# Reshaping a nanobody against a LysR-type protein

The target is an HTH lysR-type domain-containing protein from Paraburkholderia.

Target sequence: MDQFKEVELFIEVAESGNISRAAEALDLSISAASRYLAAIEARLGVQLIRCNTRSLFLTEAGAEFHRRCKSVLTDLREAEAVAKKL

Starting nanobody, numbered sequentially along the chain: QVQLQESGGGLVQPGGSLRLSCAASGSISFLSPVGWYRQPPGKQREWVATIRGYEPPEYADSVKGRFAISRDNAKNTVYLQMNDLKPEDTAVYYCNAKTRRGESWGQGTQVTVSS

The two are predicted to dock like this:
Amino acid sequence: MDQFKEVELFIEVAESGNISRAAEALDLSISAASRYLAAIEARLGVQLIRCNTRSLFLTEAGAEFHRRCKSVLTDLREAEAVAKKL
Amino acid sequence: QVQLQESGGGLVQPGGSLRLSCAASGSISFLSPVGWYRQPPGKQREWVATIRGYEPPEYADSVKGRFAISRDNAKNTVYLQMNDLKPEDTAVYYCNAKTRRGESWGQGTQVTVSS
């Protein structure tokens, strides 16, 4: 299982609030997207995303993981920008 | 394939404001760059603003402080708030998205700034 694809899908779900939209954005089937979410949650041993009948939202662990993923992606983009200027 | 549709253009007096909208037919990754370009009469299309993931929005020097780009991922919509409009802002404004599947453009919306 591609750990980067799992993280990317999680970010898309967190930002869109919708698994179906996240799957479409990454050119995945809904079933594949669901498996990526299950895989990352199993690997981490925690639930990141919770659905009720009205909405999808992040758990406490999910919110913290999302915050950390934002920081990682920001740093990566910054490293790439610095490299391009050298 | 993502289709983009601009709206919100019109005729406005100098110093006025308009808000442009760009609605996408499908989901665009939050991390993909989405932006606005414009083509003034008789001139080449030029870049205006870009929004991408968590990065700060970027603007052409000619519009900094007057224009603001924003994104509503739940609505698949990107906005361009244009304030303090000047006659040189007159152009057809195009929405652009650069995705894994390639680059998509909208059909454009006319903005005319005239007395």
């Amino acid at each position: 299982m591609d750990q980067f694809k799992e993280v990317e899908l999680f970010i898309e779900v967190a930002e869109s609030g919708n698994i179906s939209r996240a799957a479409e954005a990454l050119d995945l089937s809904i079933s594949a997207a669901s498996r990526y979410l299950a895989a990352i949650e199993a690997r981490l041993g925690v639930q990141l995303i919770r659905c009720n009948t009205r909405s999808l939202f992040l758990t406490e662990a999910g919110a913290e993981f999302h915050r950390r993923c934002k920081s990682v992606l920001t740093d990566l983009r910054e490293a790439e920008a610095v490299a391009k200027k050298l | 394939q993502v289709q983009l549709q601009e709206s919100g253009g019109g005729l406005v007096q100098p110093g006025g404001s308009l808000r442009l909208s760009c609605a996408a037919s499908g989901s665009i990754s939050f991390l993909s760059p989405v932006g606005w370009y414009r083509q003034p009469p008789g001139k080449q299309r030029e870049w205006v603003a870009t929004i991408r993931g968590y990065e700060p929005p970027e603007y052409a020097d000619s519009v900094k402080g007057r224009f603001a780009i924003s994104r509503d991922n739940a609505k698949n919509t990107v906005y361009l708030q244009m304030n303090d409009l000047k006659p040189e802002d007159t152009a057809v404004y195009y929405c652009n998205a650069k995705t894994r599947r390639g680059e998509s453009w909208g059909q454009g919306t006319q903005v005319t700034v005239s007395s």

Every structure and every change in binding reported here is computed, not measured.

## 1. Positions 30 and 31

Problem: In the binder's CDR1, Phe30 rests on the target's Glu15 and hydrogen-bonds through its backbone to Glu12, while Leu31 touches target Leu73. Does changing phenylalanine 30 to tryptophan and leucine 31 to isoleucine leave binding unchanged?

Solution: No, predicted binding goes down, and the starting design remains the incumbent, the best so far. The mutant cannot be placed reliably. A larger ring or a branch near the backbone could disturb the fit, but the two effects cannot be separated.

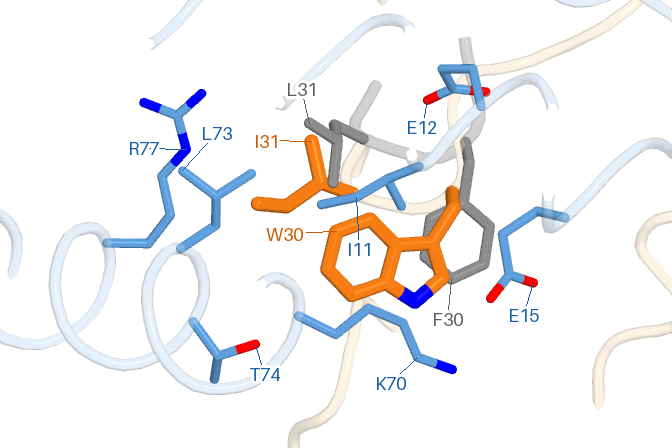
Tryptophan 30 and isoleucine 31 near target Glu12, Glu15 and Leu73, with old side chains gray, new ones orange and target residues blue. Dashes in these pictures mark polar contacts in a single prediction; only those that persist from model to model count as bonds in the text.

## 2. Position 55

Problem: Glu55, in CDR2, lies against the target's Arg77 and forms a salt bridge with it. Were the binder to carry a change of glutamate 55 to tryptophan, how would it fare against the incumbent?

Solution: Likely on par, so the incumbent stays. The ring's position is uncertain, but the result suggests that this salt bridge is replaceable.

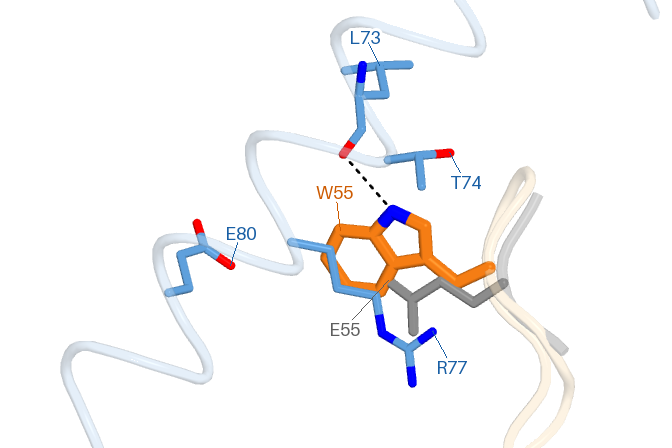
Glutamate 55 to tryptophan, with target Leu73, Thr74 and Arg77.

## 3. Position 52

Problem: The binder's Arg52, also in CDR2, sits close to the target's Arg77, positive against positive. Is changing arginine 52 to glutamate worth it?

Solution: Not for binding; no change is expected, and the incumbent stands. Glu52 forms a salt bridge with target Arg77, but the binder's Glu55 loses its own. One bridge seems simply to replace another.

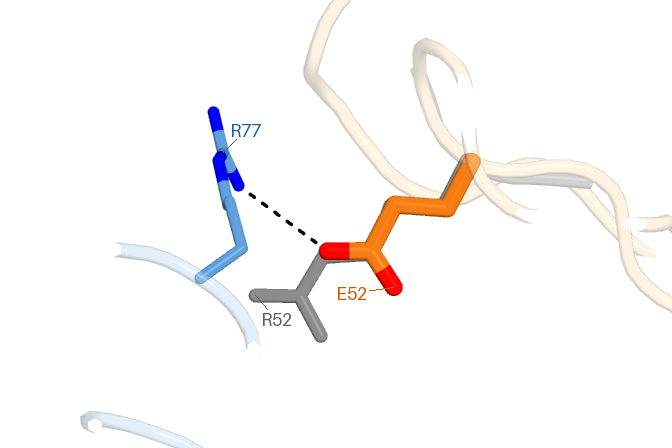
Arginine 52 to glutamate, beside target Arg77.

## 4. Positions 29 and 100

Problem: CDR1's Ser29 hydrogen-bonds to target Glu12. CDR3's Arg100 pairs with target Glu8, touches target Leu26 and lies near the like-charged Lys5. Does changing serine 29 to phenylalanine and arginine 100 to tyrosine strengthen binding?

Solution: No, binding is predicted to weaken, and both changes are dropped. No dependable structure emerges. Crowding at 29 or the loss of the charge pair at 100 could be responsible.

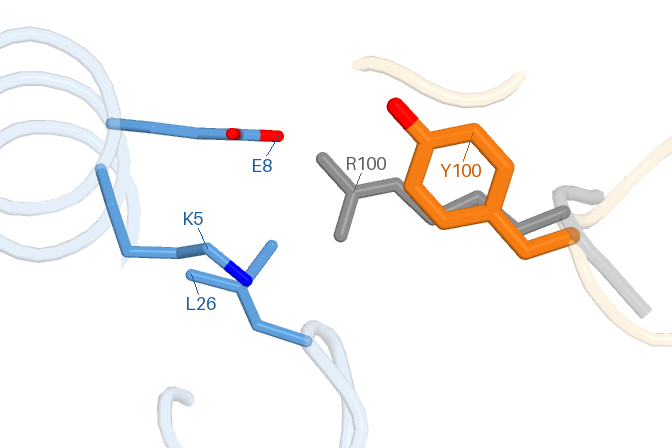
Arginine 100 to tyrosine, laid onto the earlier pose near target Lys5, Glu8 and Leu26.

## 5. Position 101

Problem: Arg101, in CDR3, leans on the target's Asp27 and forms a salt bridge with it. Would changing arginine 101 to asparagine be a step backward?

Solution: No, the prediction is more like standing still, and arginine stays. Where the asparagine settles is unclear. Its neutral amide cannot form a salt bridge, so that pairing may contribute little in this design.

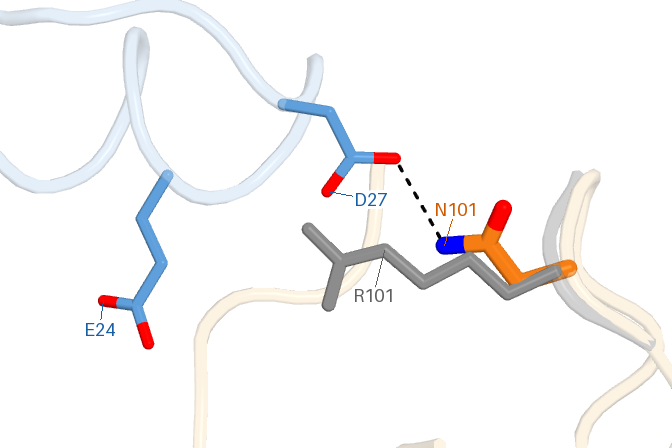
Arginine 101 to asparagine, with target Glu24 and Asp27.

## 6. Positions 30, 52 and 55

Problem: The binder's Phe30 contacts target Glu12 and Glu15, while its Arg52 and Glu55 sit by target Arg77. Does changing phenylalanine 30 to tyrosine, arginine 52 to lysine and glutamate 55 to glutamine leave binding unchanged?

Solution: No, computed binding goes down, and the incumbent holds. The mutant adds a hydroxyl at 30 and removes the negative charge at 55, but without a trustworthy model neither these nor the lysine can be singled out.

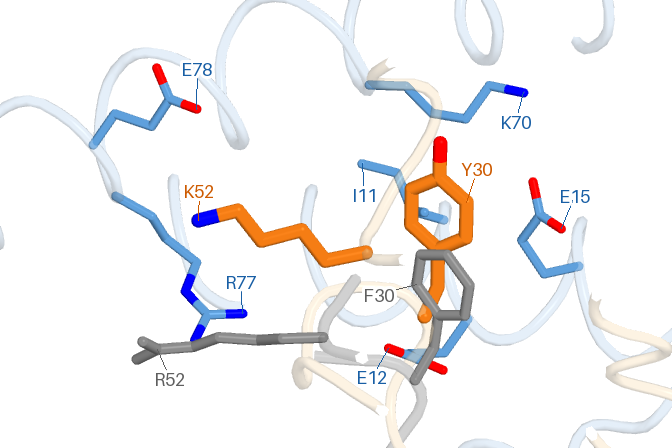
Tyrosine 30 and lysine 52, with target Glu12, Glu15 and Arg77.

## 7. Position 52

Problem: The binder's Arg52 still faces the positive charge of target Arg77. With only arginine 52 to lysine, how would it fare against the incumbent?

Solution: Likely about level, so the change is not kept. Lys52 leaves the same like charges close together. This hints that the previous mutant's loss involved its other changes.

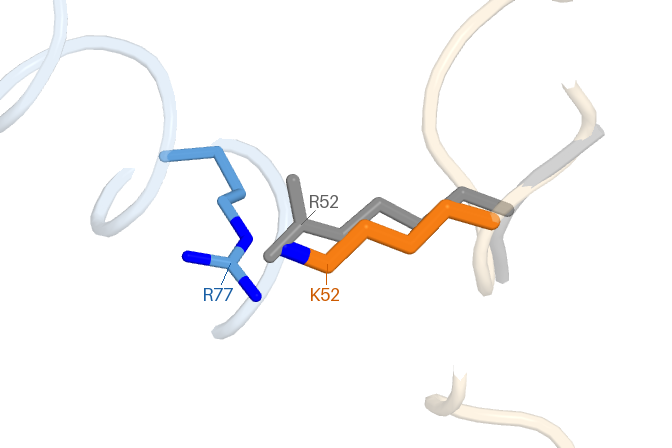
Arginine 52 to lysine, beside target Arg77.

## 8. Positions 29, 30 and 52

Problem: The binder's Ser29 and Phe30 both hydrogen-bond to target Glu12, and its Arg52 neighbours target Arg77. Is it worth changing serine 29 to tryptophan, phenylalanine 30 to lysine and arginine 52 to aspartate?

Solution: Probably not; binding is predicted to fall, and the incumbent remains. The new contacts are unresolved. Since an acid at 52 was tolerated, suspicion leans toward the bulk at 29 or the missing ring at 30.

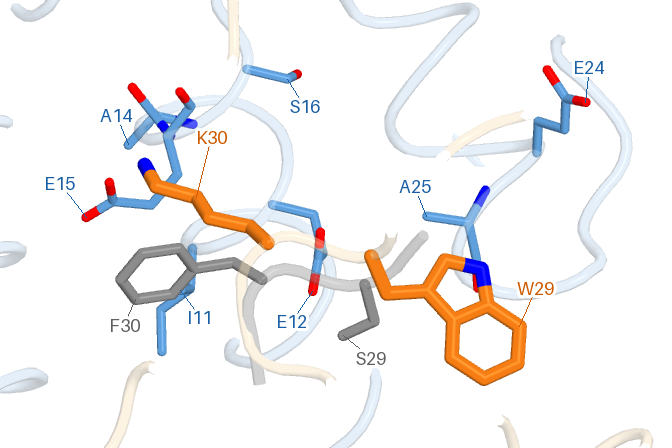
Tryptophan 29 and lysine 30, laid onto the earlier pose near target Glu12, Glu15 and Ala25.

## 9. Position 52

Problem: An uncharged residue in place of the binder's Arg52 would remove the like-charge pairing with target Arg77. Does changing arginine 52 to tyrosine strengthen binding?

Solution: No, modelled binding gets weaker, and arginine is retained. There is no firm structure to explain why. Arginine, lysine and glutamate perform alike here, so the site may suit a flexible, charged chain better than a rigid ring.

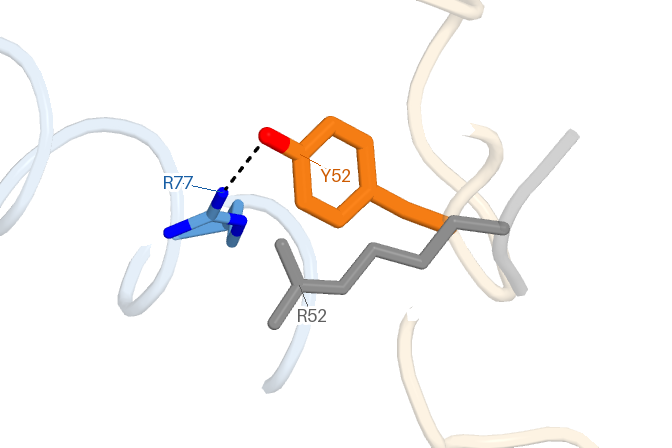
Arginine 52 to tyrosine, beside target Arg77.

## 10. Position 26

Problem: Gly26, in the binder's CDR1, only grazes the target's Glu24. Would changing glycine 26 to leucine be a step backward?

Solution: No, it is a predicted step forward, and this mutant becomes the incumbent. The leucine lies against target Glu24. The binder's Ser27 and Arg101 also gain hydrogen bonds to that residue, and its Arg52 now touches target Arg77. Even a charged glutamate has a carbon stem to pack against, and covering it probably helps seat the neighbouring loops.

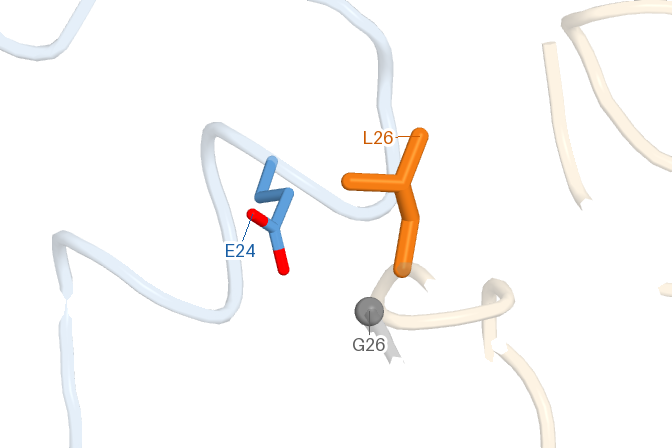
Glycine 26 to leucine, beside target Glu24.

## 11. Position 29

Problem: The binder's Ser29 hydrogen-bonds to the negatively charged Glu12 of the target. Does changing serine 29 to lysine leave binding unchanged?

Solution: No, predicted binding drops sharply, and serine stays. The mutant finds no convincing placement, despite the complementary charge. Together with the phenylalanine and tryptophan mutants, this suggests that position 29 has little room.

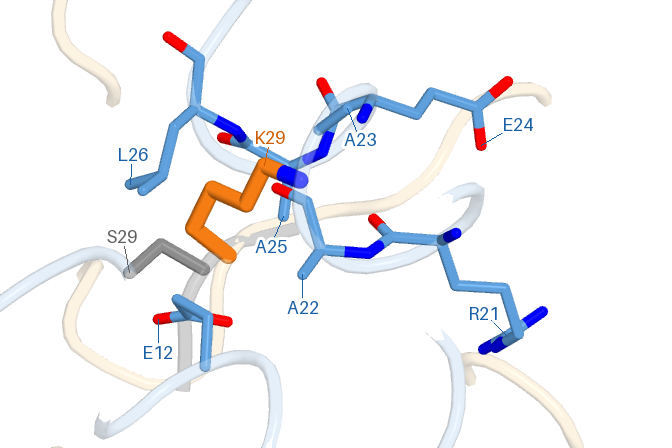
Serine 29 to lysine, laid onto the earlier pose near target Glu12, Ala25 and Leu26.

## 12. Positions 26 and 54

Problem: The binder's Leu26 covers target Glu24. Its Tyr54, in CDR2, packs against target Ile11, Glu15 and Lys70 and hydrogen-bonds to Glu15 and His66. How would it fare with leucine 26 to aspartate and tyrosine 54 to valine?

Solution: Likely worse than the incumbent, which stays. The structure is uncertain, and either change is a plausible cause: aspartate brings a negative charge toward target Glu24, and valine offers much less surface than the ring.

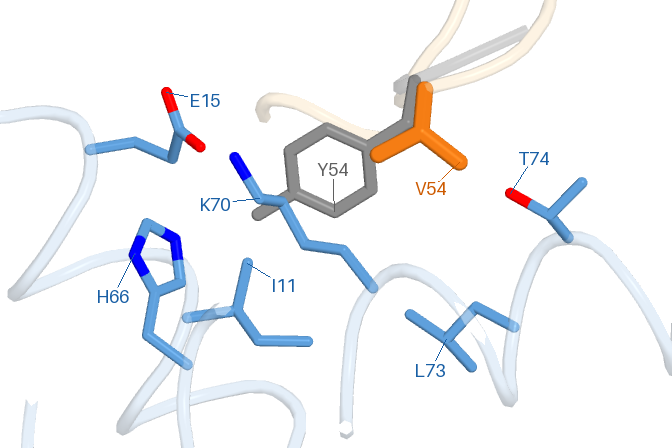
Tyrosine 54 to valine, with target Ile11, Glu15, His66 and Lys70.

## 13. Positions 27, 52 and 54

Problem: CDR1's Ser27 touches target Glu24 and Ala25, hydrogen-bonding to the former. The binder's Arg52 lies against target Arg77, and its Tyr54 bonds to target Glu15 and His66. Is it worth changing serine 27 to valine, arginine 52 to glutamate and tyrosine 54 to phenylalanine?

Solution: Probably, yes. A gain is predicted, and all three enter the incumbent. Val27 keeps the backbone bond to target Glu24 and packs against Arg21, Glu24 and Ala25. Glu52 again takes over Glu55's salt bridge to target Arg77. Phe54 gives up the hydroxyl's bonds but contacts target Ile11, His66, Lys70 and Leu73.

The binder's Ser29 and Phe30 also reach target Ala25 and Ile11, respectively. Better nonpolar packing may explain the gain, though no single change can be credited.

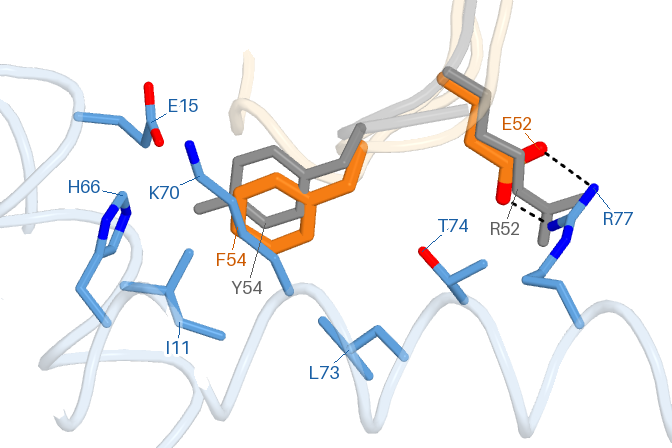
Phenylalanine 54 and glutamate 52, with target Ile11, His66, Lys70, Leu73 and Arg77.

## 14. Position 31

Problem: The binder's Leu31 now sits against the target's Glu8 and Leu73. Does changing leucine 31 to methionine strengthen binding?

Solution: No, binding is predicted to be far weaker, and leucine is kept. No reliable contacts are available to explain the loss. Both residues are hydrophobic, so leucine's particular shape may matter, which would also fit the earlier isoleucine mutant.

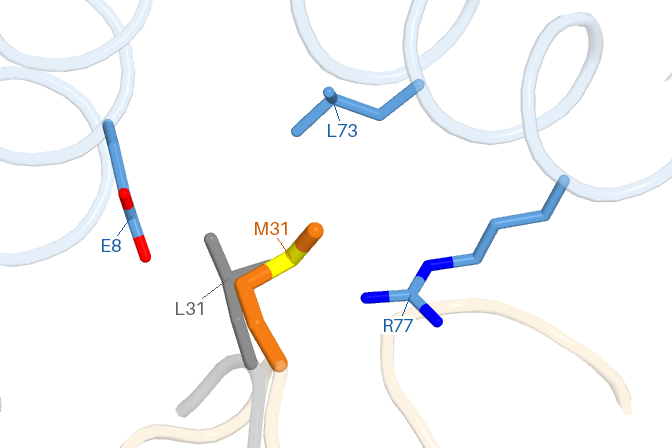
Leucine 31 to methionine, with target Glu8, Leu73 and Arg77.

## 15. Positions 29 and 54

Problem: The binder's Ser29 bonds to target Glu12 and touches Ala25, while its Phe54 lies among target Ile11, His66, Lys70 and Leu73. Would changing serine 29 to alanine and phenylalanine 54 to tryptophan be a step backward?

Solution: No, the prediction is a step forward, giving a new incumbent. Ala29 fits against target Glu12 and Ala25. Trp54 keeps the phenylalanine's partners and adds packing and a hydrogen bond with target Glu15. The binder's Leu31 gains a backbone bond to target Glu12, while its Phe30 leaves target Ile11.

Small size seems to matter more than a hydroxyl at 29, and tryptophan offers both a broad face and a hydrogen-bond donor. Their separate contributions are unknown.

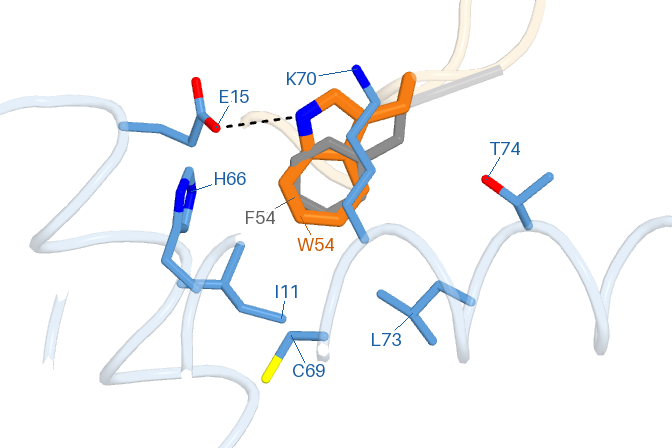
Phenylalanine 54 to tryptophan, with target Ile11, Glu15, His66, Lys70 and Leu73.

## 16. Positions 54 and 101

Problem: The binder's Trp54 spans target Ile11, Glu15, His66, Lys70 and Leu73. Its Arg101 pairs with target Asp27 and bonds to the backbone of Glu24. Does changing tryptophan 54 to tyrosine and arginine 101 to lysine leave binding unchanged?

Solution: No, computed binding falls steeply, and neither change is kept. Tyr54 hydrogen-bonds to target Glu15 and His66 but no longer packs against the histidine. Lys101 keeps the salt bridge and loses the backbone bond, and the binder's framework Asn76 loses a bond to target Arg21. These modest losses may add up, though they do not clearly account for so large a drop.

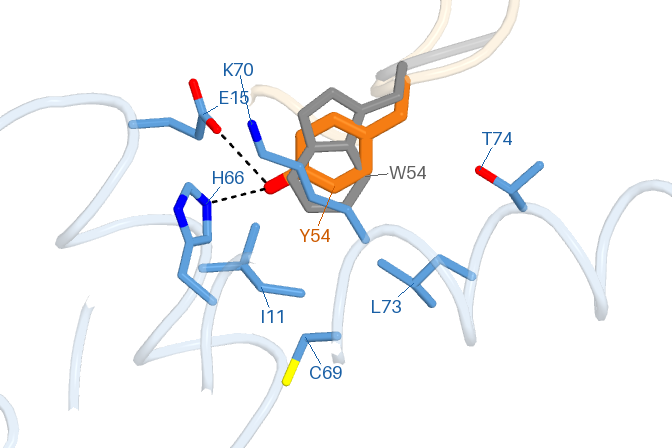
Tryptophan 54 to tyrosine, with target Ile11, Glu15, His66, Lys70 and Leu73.

## 17. Position 55

Problem: The binder's Glu55 still touches target Arg77, but the salt bridge now belongs to Glu52. Were this design to carry glutamate 55 to tryptophan, how would it fare?

Solution: Likely better than the incumbent, which it replaces. Trp55 spreads over target Leu73, Thr74 and Arg77 and hydrogen-bonds to Thr74, while CDR2's Glu58 gains a salt bridge to Arg77. The binder's Leu31 loses contact with target Leu73, and its Trp54 stops packing against target Glu15.

The same change was neutral in the starting design. It may help now because it no longer costs a salt bridge.

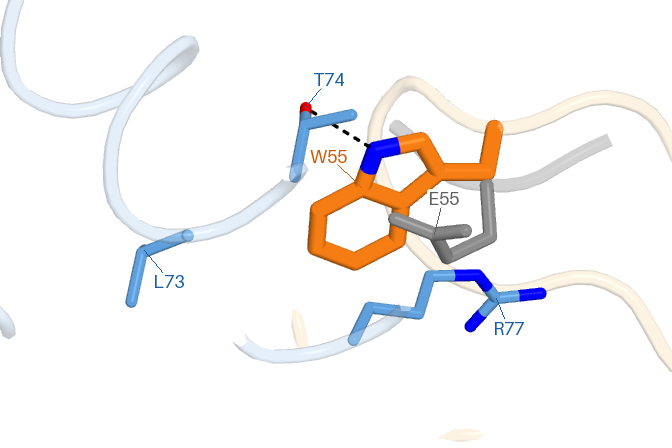
Glutamate 55 to tryptophan, with target Leu73, Thr74 and Arg77.

## 18. Positions 26, 55 and 58

Problem: The binder's Leu26 rests on target Glu24, its Trp55 covers target Leu73, Thr74 and Arg77, and its Glu58 pairs with Arg77. Is it worth changing leucine 26 to glycine, tryptophan 55 to serine and glutamate 58 to glycine?

Solution: Probably not; binding is predicted to fall a long way, and the incumbent stands. Gly26 and Ser55 only brush target Glu24 and Arg77, and Gly58 makes no lasting contact. The binder's Ala29 loses target Glu12, and its Arg101 loses the bond to target Glu24. Added contacts from Leu31 to target Leu73 and from Trp54 to target Cys69 apparently cannot offset so much lost surface.

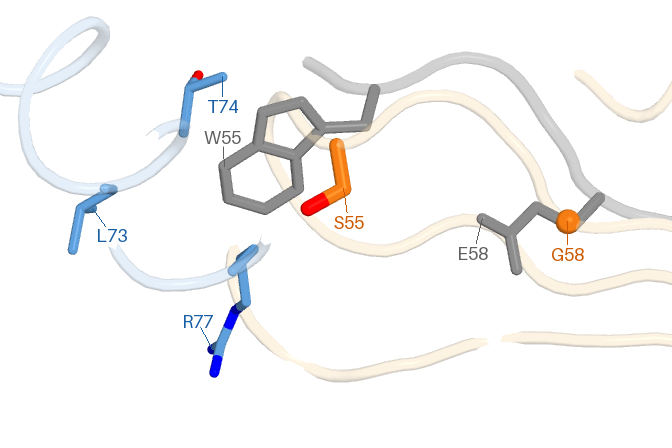
Tryptophan 55 to serine and glutamate 58 to glycine, with target Leu73, Thr74 and Arg77.

## What this target wants

The best design is mutant 17, predicted to bind far better than the start, with a confidently modelled interface. It carries Leu26, Val27, Ala29, Glu52, Trp54 and Trp55.

Final sequence: QVQLQESGGGLVQPGGSLRLSCAASLVIAFLSPVGWYRQPPGKQREWVATIEGWWPPEYADSVKGRFAISRDNAKNTVYLQMNDLKPEDTAVYYCNAKTRRGESWGQGTQVTVSS

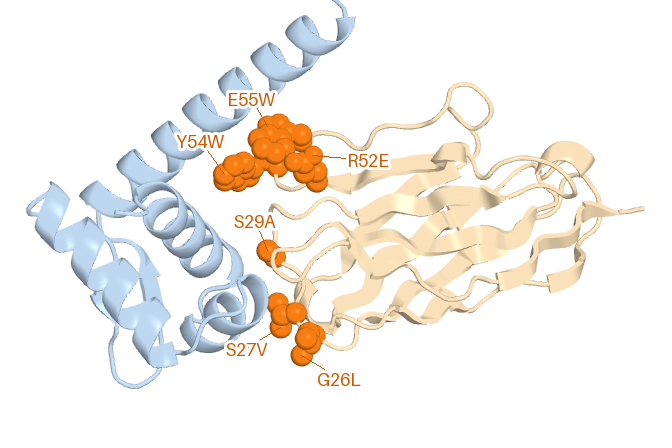
The final complex, with the target pale blue, the binder pale orange and side chains that differ from the start as orange spheres.

In CDR1, the predictions favor nonpolar side chains at 26 and 27 against target Arg21, Glu24 and Ala25, and a small residue at 29. They favor keeping Phe30 and Leu31, whose backbones bond to target Glu12.

In CDR2, they favor tryptophans at 54 and 55, covering the helical surface from target Ile11 and Glu15 across to His66, Lys70, Leu73 and Thr74, with glutamates at 52 and 58 meeting Arg77. CDR3's Arg100 and Arg101 pair with target Glu8 and Asp27, and framework Asn73 and Asn76 bond to target Arg21, though the evidence for their individual importance is thin.

The predictions argue against long or bulky residues at 29, methionine at 31, tyrosine at 52, and stripping back the side chains that cover the target. Charge matching alone brings no predicted gain here; the improvements all come with added packing.